The target is YdaF, a ribosomal N-acetyltransferase from Mycoplasmatota.

Target sequence: MLQLETKRLIIRPTVKEDNRRIHEMLSDEETMKFFVEGTYSEEKVSEFVNRNQKETHHFTIFLKSSNRIVGKISYNPWFMKDTKEIGWIFFRTASGNGYCTEASKAIIEYAFEVEKIHRLIATCQPENKASIRVCEKLGMRLEGHFKDCIYYKDDIWWDELFYSMLKEDYDKQKGEI

Its partner here is a helical minibinder of 63 residues.

Starting binder sequence: MTAPEKFKAGLFPFLEAFVAYTHAKYYVLTGDEEFLKQLYKKTGGNEDVLELAKYFAEEIKKQ

The site on the target is rich in aromatic side chains. Trp78 and Phe79 lie in a loop and form a hydrophobic patch with the strand residues Phe146 and Phe162. A second area includes Asp148, Ile150, Tyr151 and Trp157, and another loop contributes Val36 and Glu37. The binder meets these surfaces mainly through helices 2 and 3.

All structures and binding effects here are computed, so experiments might show something different. Each trial edits the best binder so far, called the reference, and is compared with it.

## Trial 1: Leu39Asn

Leu39, in binder helix 3, only grazes the target's Trp157. Replacing it with the polar asparagine is predicted to diminish binding greatly, and the edit is dropped. The variant cannot be placed on the target with confidence. So slight a contact hardly explains the loss, and the leucine may instead support the binder's own fold.

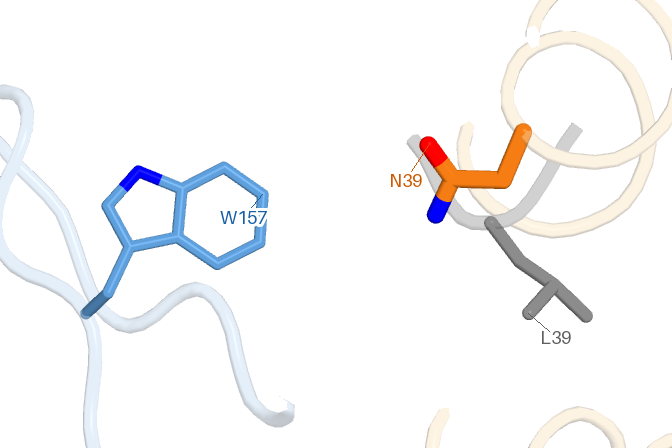
Leu39Asn beside target Trp157, with the old side chain gray, the new one orange and target residues blue. Dashes in these pictures mark polar contacts in a single prediction; the text goes by what most predictions agree on, which may be fewer bonds.

## Trial 2: Phe14Gln

Phe14, in binder helix 2, nestles among the target's Trp78, Phe79, Met80, Phe146 and Phe162. With glutamine in its place, the design ranks far lower and the reference stands. No reliable binding arrangement emerges. An amide is probably a poor substitute for a ring here, since burying it costs hydrogen bonds to water that these side chains can do little to replace.

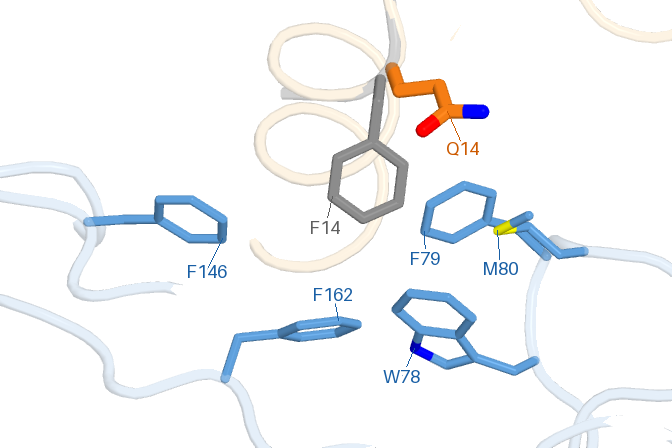
Phe14Gln, laid onto the reference pose, with target Trp78, Phe79, Met80, Phe146 and Phe162.

## Trial 3: Lys42Phe

Lys42, in binder helix 3, forms a salt bridge with the target's Asp148 and lies against its Trp157. An edit to phenylalanine is predicted to be strongly deleterious, so lysine stays. The variant's position on the target is uncertain. A rigid, uncharged ring may be ill suited to a spot beside a carboxylate.

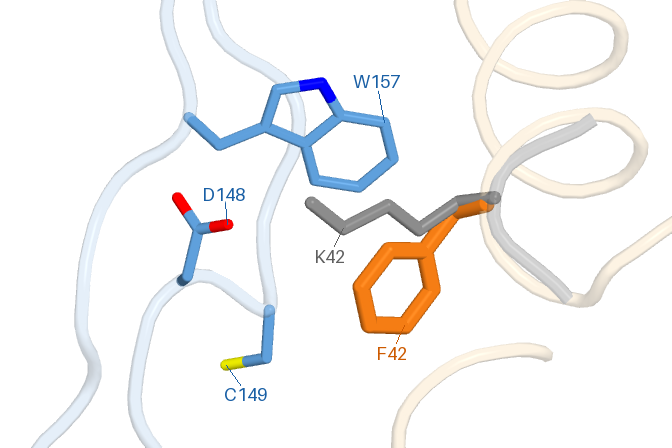
Lys42Phe, laid onto the reference pose, with target Asp148, Cys149 and Trp157.

## Trial 4: Phe35Ile

Isoleucine replaces Phe35, which reaches from binder helix 3 to the target's Val36 and Tyr151. The edit is predicted to be roughly neutral and is not adopted. Ile35 only brushes Tyr151, while binder Gln38 loses target Trp157 and binder Lys42 loses its salt bridge. Apparently neither the ring nor that bridge is indispensable.

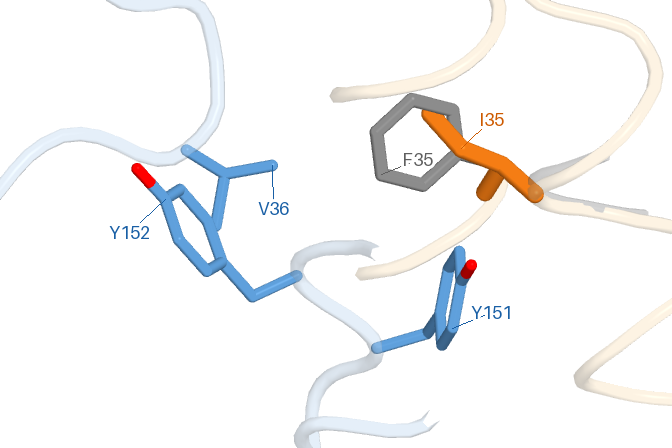
Phe35Ile with target Val36, Tyr151 and Tyr152.

## Trial 5: Phe14Leu

This edit puts leucine, hydrophobic but not aromatic, where binder Phe14 meets the target patch around Trp78 and Phe146. The modelled interface deteriorates sharply, leaving the reference in place. Leu14 reaches only target Phe79, and binder Phe18 loses contact with target Glu160. Hydrophobic character alone seems insufficient without the reach and flat face of the ring.

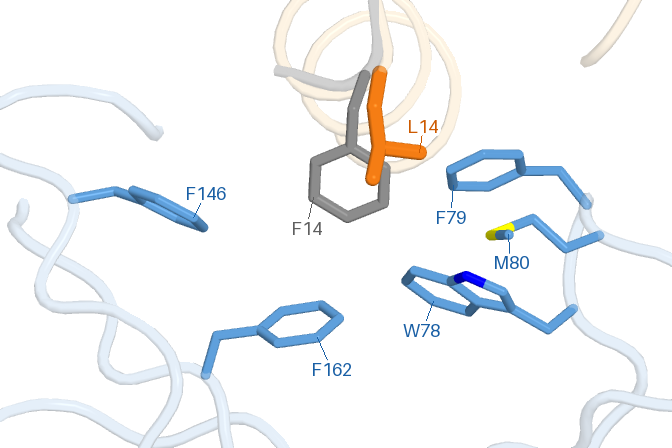
Phe14Leu with target Trp78, Phe79, Met80, Phe146 and Phe162.

## Trial 6: Phe14Ile

Binder Phe14, which spans the loop and strand sides of the same patch, now becomes isoleucine. This variant ranks far lower and is set aside. Of the ring's target partners, only Phe79 remains. Isoleucine branches close to the backbone and is probably too short to bridge the patch.

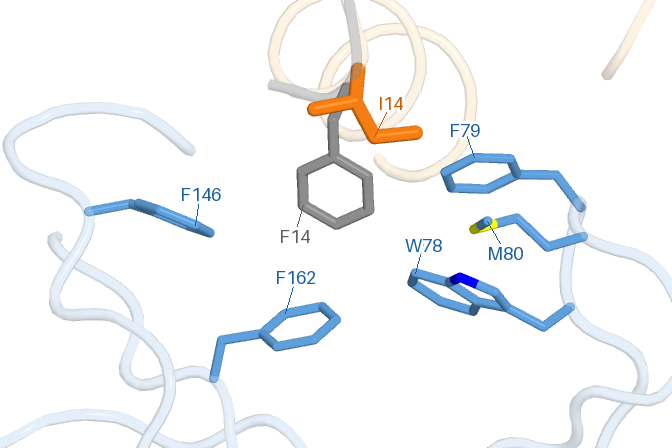
Phe14Ile with target Trp78, Phe79, Met80, Phe146 and Phe162.

## Trial 7: Phe56Met

Phe56, in binder helix 4, rests against the target's Phe79. Exchanging it for methionine is predicted to diminish binding severely, so the ring is retained. The variant has no dependable placement on the target. A flexible chain may fail to reproduce the ring's packing, either against Phe79 or within the binder.

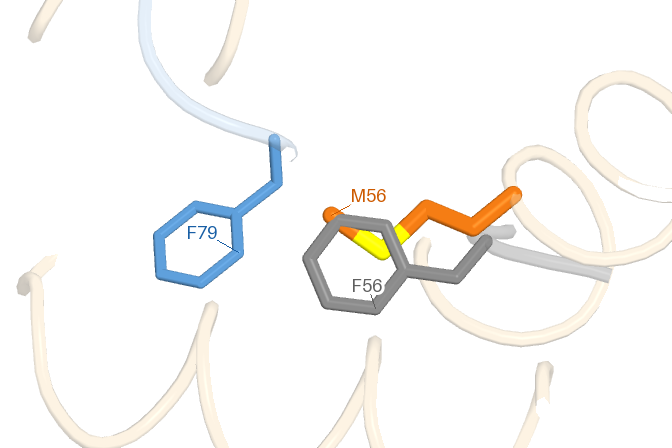
Phe56Met with target Phe79.

## Trial 8: Ala17Val

Ala17, in binder helix 2, touches the target's Phe79 with its methyl side chain, and valine enlarges it by two carbons. The modelled interface improves, and Ala17Val enters the reference. Val17 still contacts Phe79, while binder Phe14 loses target Met80. The valine gains no new partner, so the benefit may come from filling the space beside Phe79 more snugly.

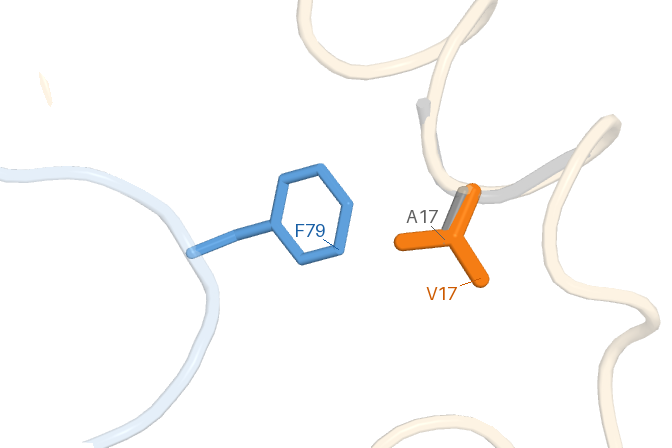
Ala17Val with target Phe79.

## Trial 9: Leu15Pro

Proline replaces Leu15, a residue of binder helix 2 that leans on the target's Phe146. The design ranks lower and is not kept. Pro15 makes only a glancing contact with Phe146, although binder His23 picks up target Trp157. Proline lacks the backbone NH used in helical hydrogen bonds, so local strain probably adds to the lost packing.

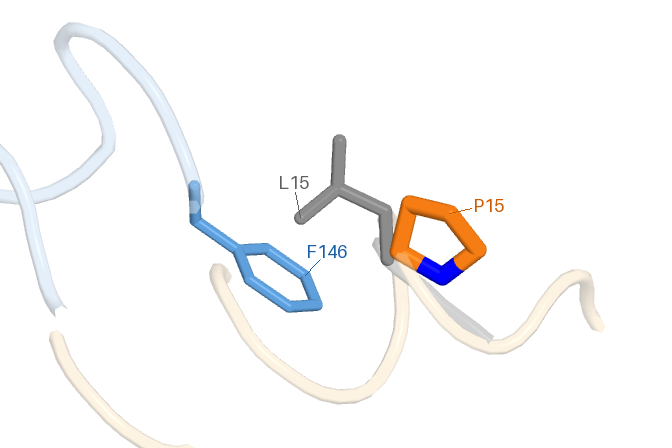
Leu15Pro with target Phe146.

## Trial 10: Leu15Phe

The same binder leucine, next to target Phe146, now becomes phenylalanine. Predicted binding is about unchanged, and the reference keeps leucine. Phe15 touches both Phe146 and Cys149 of the target, and binder Gln63 gains target His57. Extra contacts need not bring an advantage, and leucine may already supply the packing that is useful here.

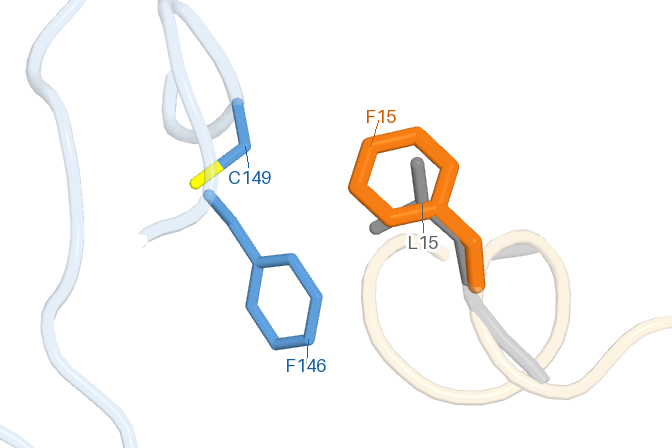
Leu15Phe with target Phe146 and Cys149.

## Trial 11: Lys42Phe

Lys42Phe returns, this time in a binder carrying Val17. The lysine again starts out paired with target Asp148 and alongside target Trp157. The variant ranks far lower and is discarded. Phe42 keeps the Trp157 contact but cannot form the salt bridge, and binder Leu29 gains contact with target Glu37. Since Phe35Ile loses the same bridge at little predicted cost, the penalty may also reflect a bulky nonpolar ring sitting next to the aspartate.

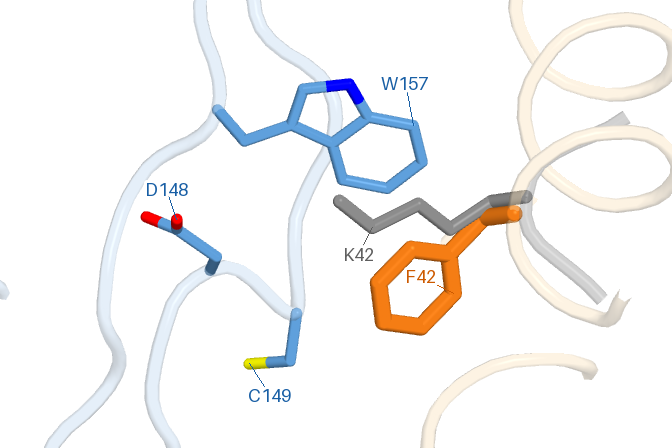
Lys42Phe with target Asp148, Cys149 and Trp157.

## Trial 12: Tyr26Arg

Tyr26, in binder helix 2, lies against the target's Val36, Glu37 and Ile150. Substituting arginine is predicted to be about neutral, and the reference is unchanged. Arg26 retains only Val36, and binder Phe14 loses target Trp78. The positive charge finds no salt bridge with Glu37, and the even outcome suggests that the tyrosine contributes little overall.

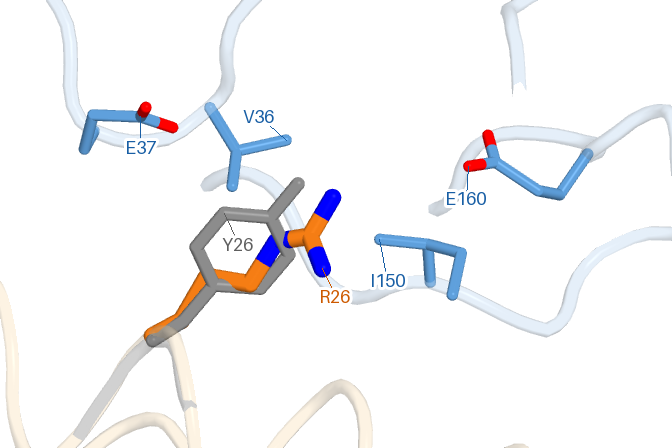
Tyr26Arg with target Val36, Glu37, Ile150 and Glu160.

## Trial 13: Phe14Val

In the current reference, binder Phe14 contacts the target's Trp78, Phe79, Phe146 and Phe162. When valine takes its place, the modelled interface deteriorates greatly, and the edit is rejected. Val14 holds no lasting contact with the target, probably because it falls short of the surrounding rings. A side chain that suits position 17 need not suit a position one helical turn away.

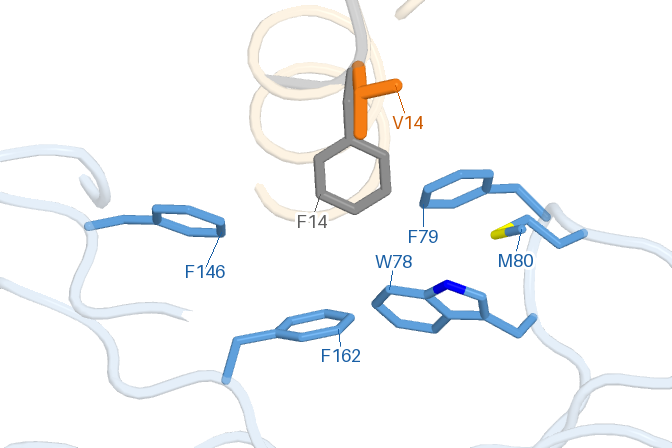
Phe14Val with target Trp78, Phe79, Met80, Phe146 and Phe162.

## Trial 14: His23Leu

His23, in binder helix 2, sits against target Ile150 and forms a hydrogen bond to the backbone of target Tyr151. Leucine here is predicted to be highly deleterious, so histidine remains. The variant yields no trustworthy bound arrangement. Leucine offers nonpolar surface but no side-chain hydrogen bond, which suggests that the polar link helps to position the helix.

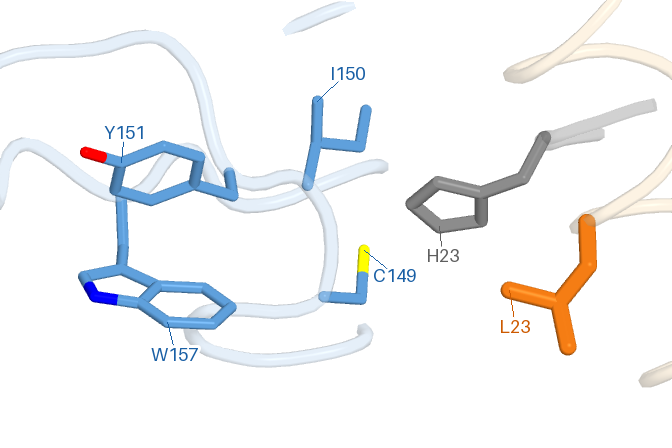
His23Leu with target Cys149, Ile150, Tyr151 and Trp157.

## Trial 15: Gln38Gly

Gln38, in binder helix 3, lies along the target's Tyr151 and Trp157, and glycine removes its side chain entirely. The result ranks far lower and is not carried forward. Gly38 scarcely reaches Tyr151, binder Phe35 loses that tyrosine, and binder Lys42 loses its salt bridge, although binder Gln63 gains target His57. Lost packing and the flexibility of glycine may together loosen this stretch of helix.

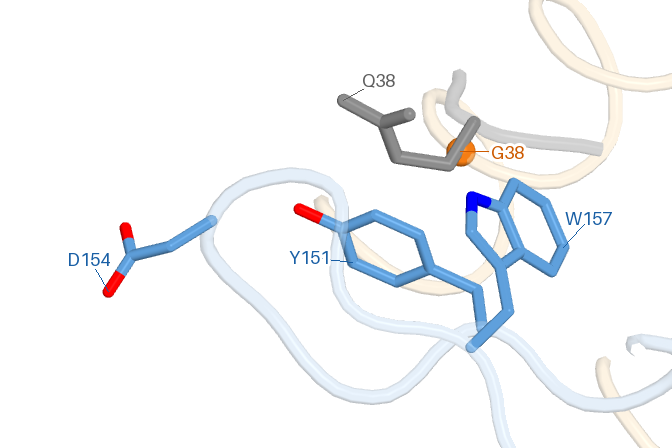
Gln38Gly with target Tyr151, Asp154 and Trp157.

## Trial 16: Tyr26Asn

Binder Tyr26, in contact with the target's Val36, Glu37 and Ile150, becomes the smaller asparagine. The edit is predicted to boost binding and joins Val17 in the reference. Asn26 touches only Val36, while binder Leu29 gains contact with Glu37. A compact side chain may let this part of the helix settle more comfortably than tyrosine or arginine does, though the contacts alone do not establish why.

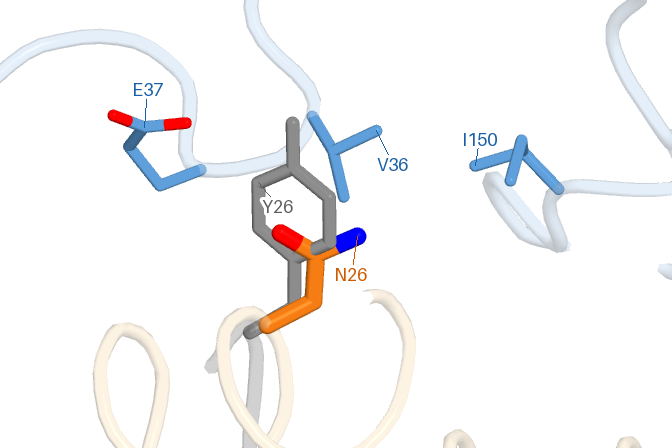
Tyr26Asn with target Val36, Glu37 and Ile150.

## Trial 17: Phe14Ala

Alanine removes the ring that binder Phe14 sets among target Trp78, Phe79, Phe146 and Phe162. This is predicted to diminish binding greatly, and the reference holds. Ala14 has no persistent target partner. Its methyl group presumably leaves the aromatic patch unfilled.

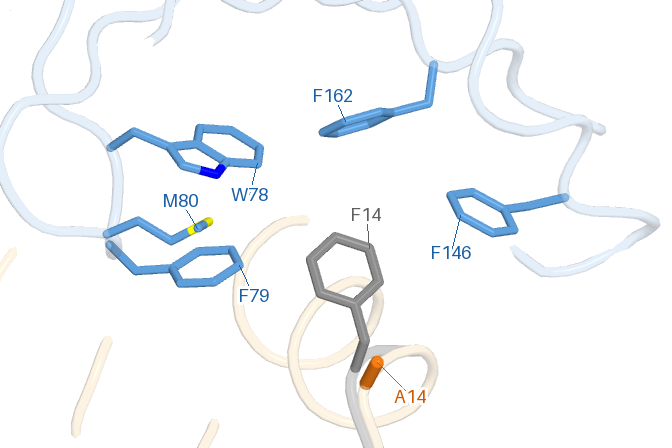
Phe14Ala with target Trp78, Phe79, Met80, Phe146 and Phe162.

## The resulting design

The best design overall carries Ala17Val and Tyr26Asn. It ranks far higher than the starting binder, and its interface is predicted with confidence.

Final binder sequence: MTAPEKFKAGLFPFLEVFVAYTHAKNYVLTGDEEFLKQLYKKTGGNEDVLELAKYFAEEIKKQ

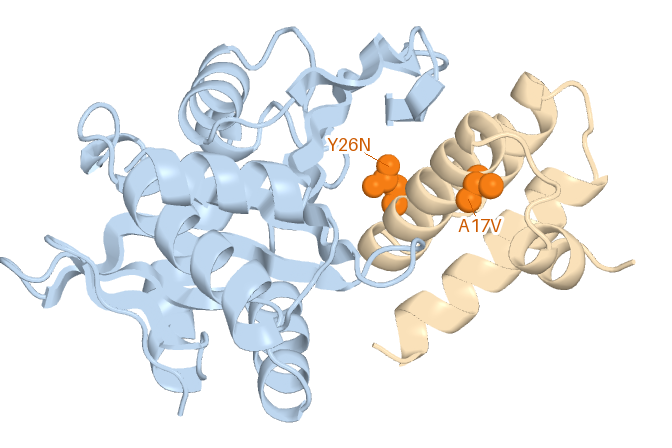
The whole final complex, with the target pale blue, the binder pale orange and the side chains changed by Ala17Val and Tyr26Asn as orange spheres.

## What this target wants from a binder

The predictions favor a large aromatic side chain at binder position 14, facing target Trp78, Phe79, Phe146 and Phe162. Glutamine, leucine, isoleucine, valine and alanine all fall far short of phenylalanine there. Around target Phe79, they also favor valine over alanine at binder position 17 and phenylalanine over methionine at 56. Binder Phe18 and Tyr21 share this patch and binder Lys25 pairs with target Glu85, but their importance is untested.

Along the target stretch from Asp148 to Trp157, the predictions favor polar binder residues that also pack: His23 with its hydrogen bond to the target backbone, Gln38 against the aromatic rings, and Lys42 beside the aspartate. Near target Val36, a compact asparagine at binder position 26 is preferred to tyrosine, while arginine offers no clear gain.

Binder positions 15 and 35 tolerate the hydrophobic exchanges Leu15Phe and Phe35Ile. The changes to avoid, according to the predictions, are shrinking Phe14, replacing His23 or Lys42 with the nonpolar residues tried, putting proline at 15 or glycine at 38, and placing asparagine at 39, where leucine matters despite hardly meeting the target.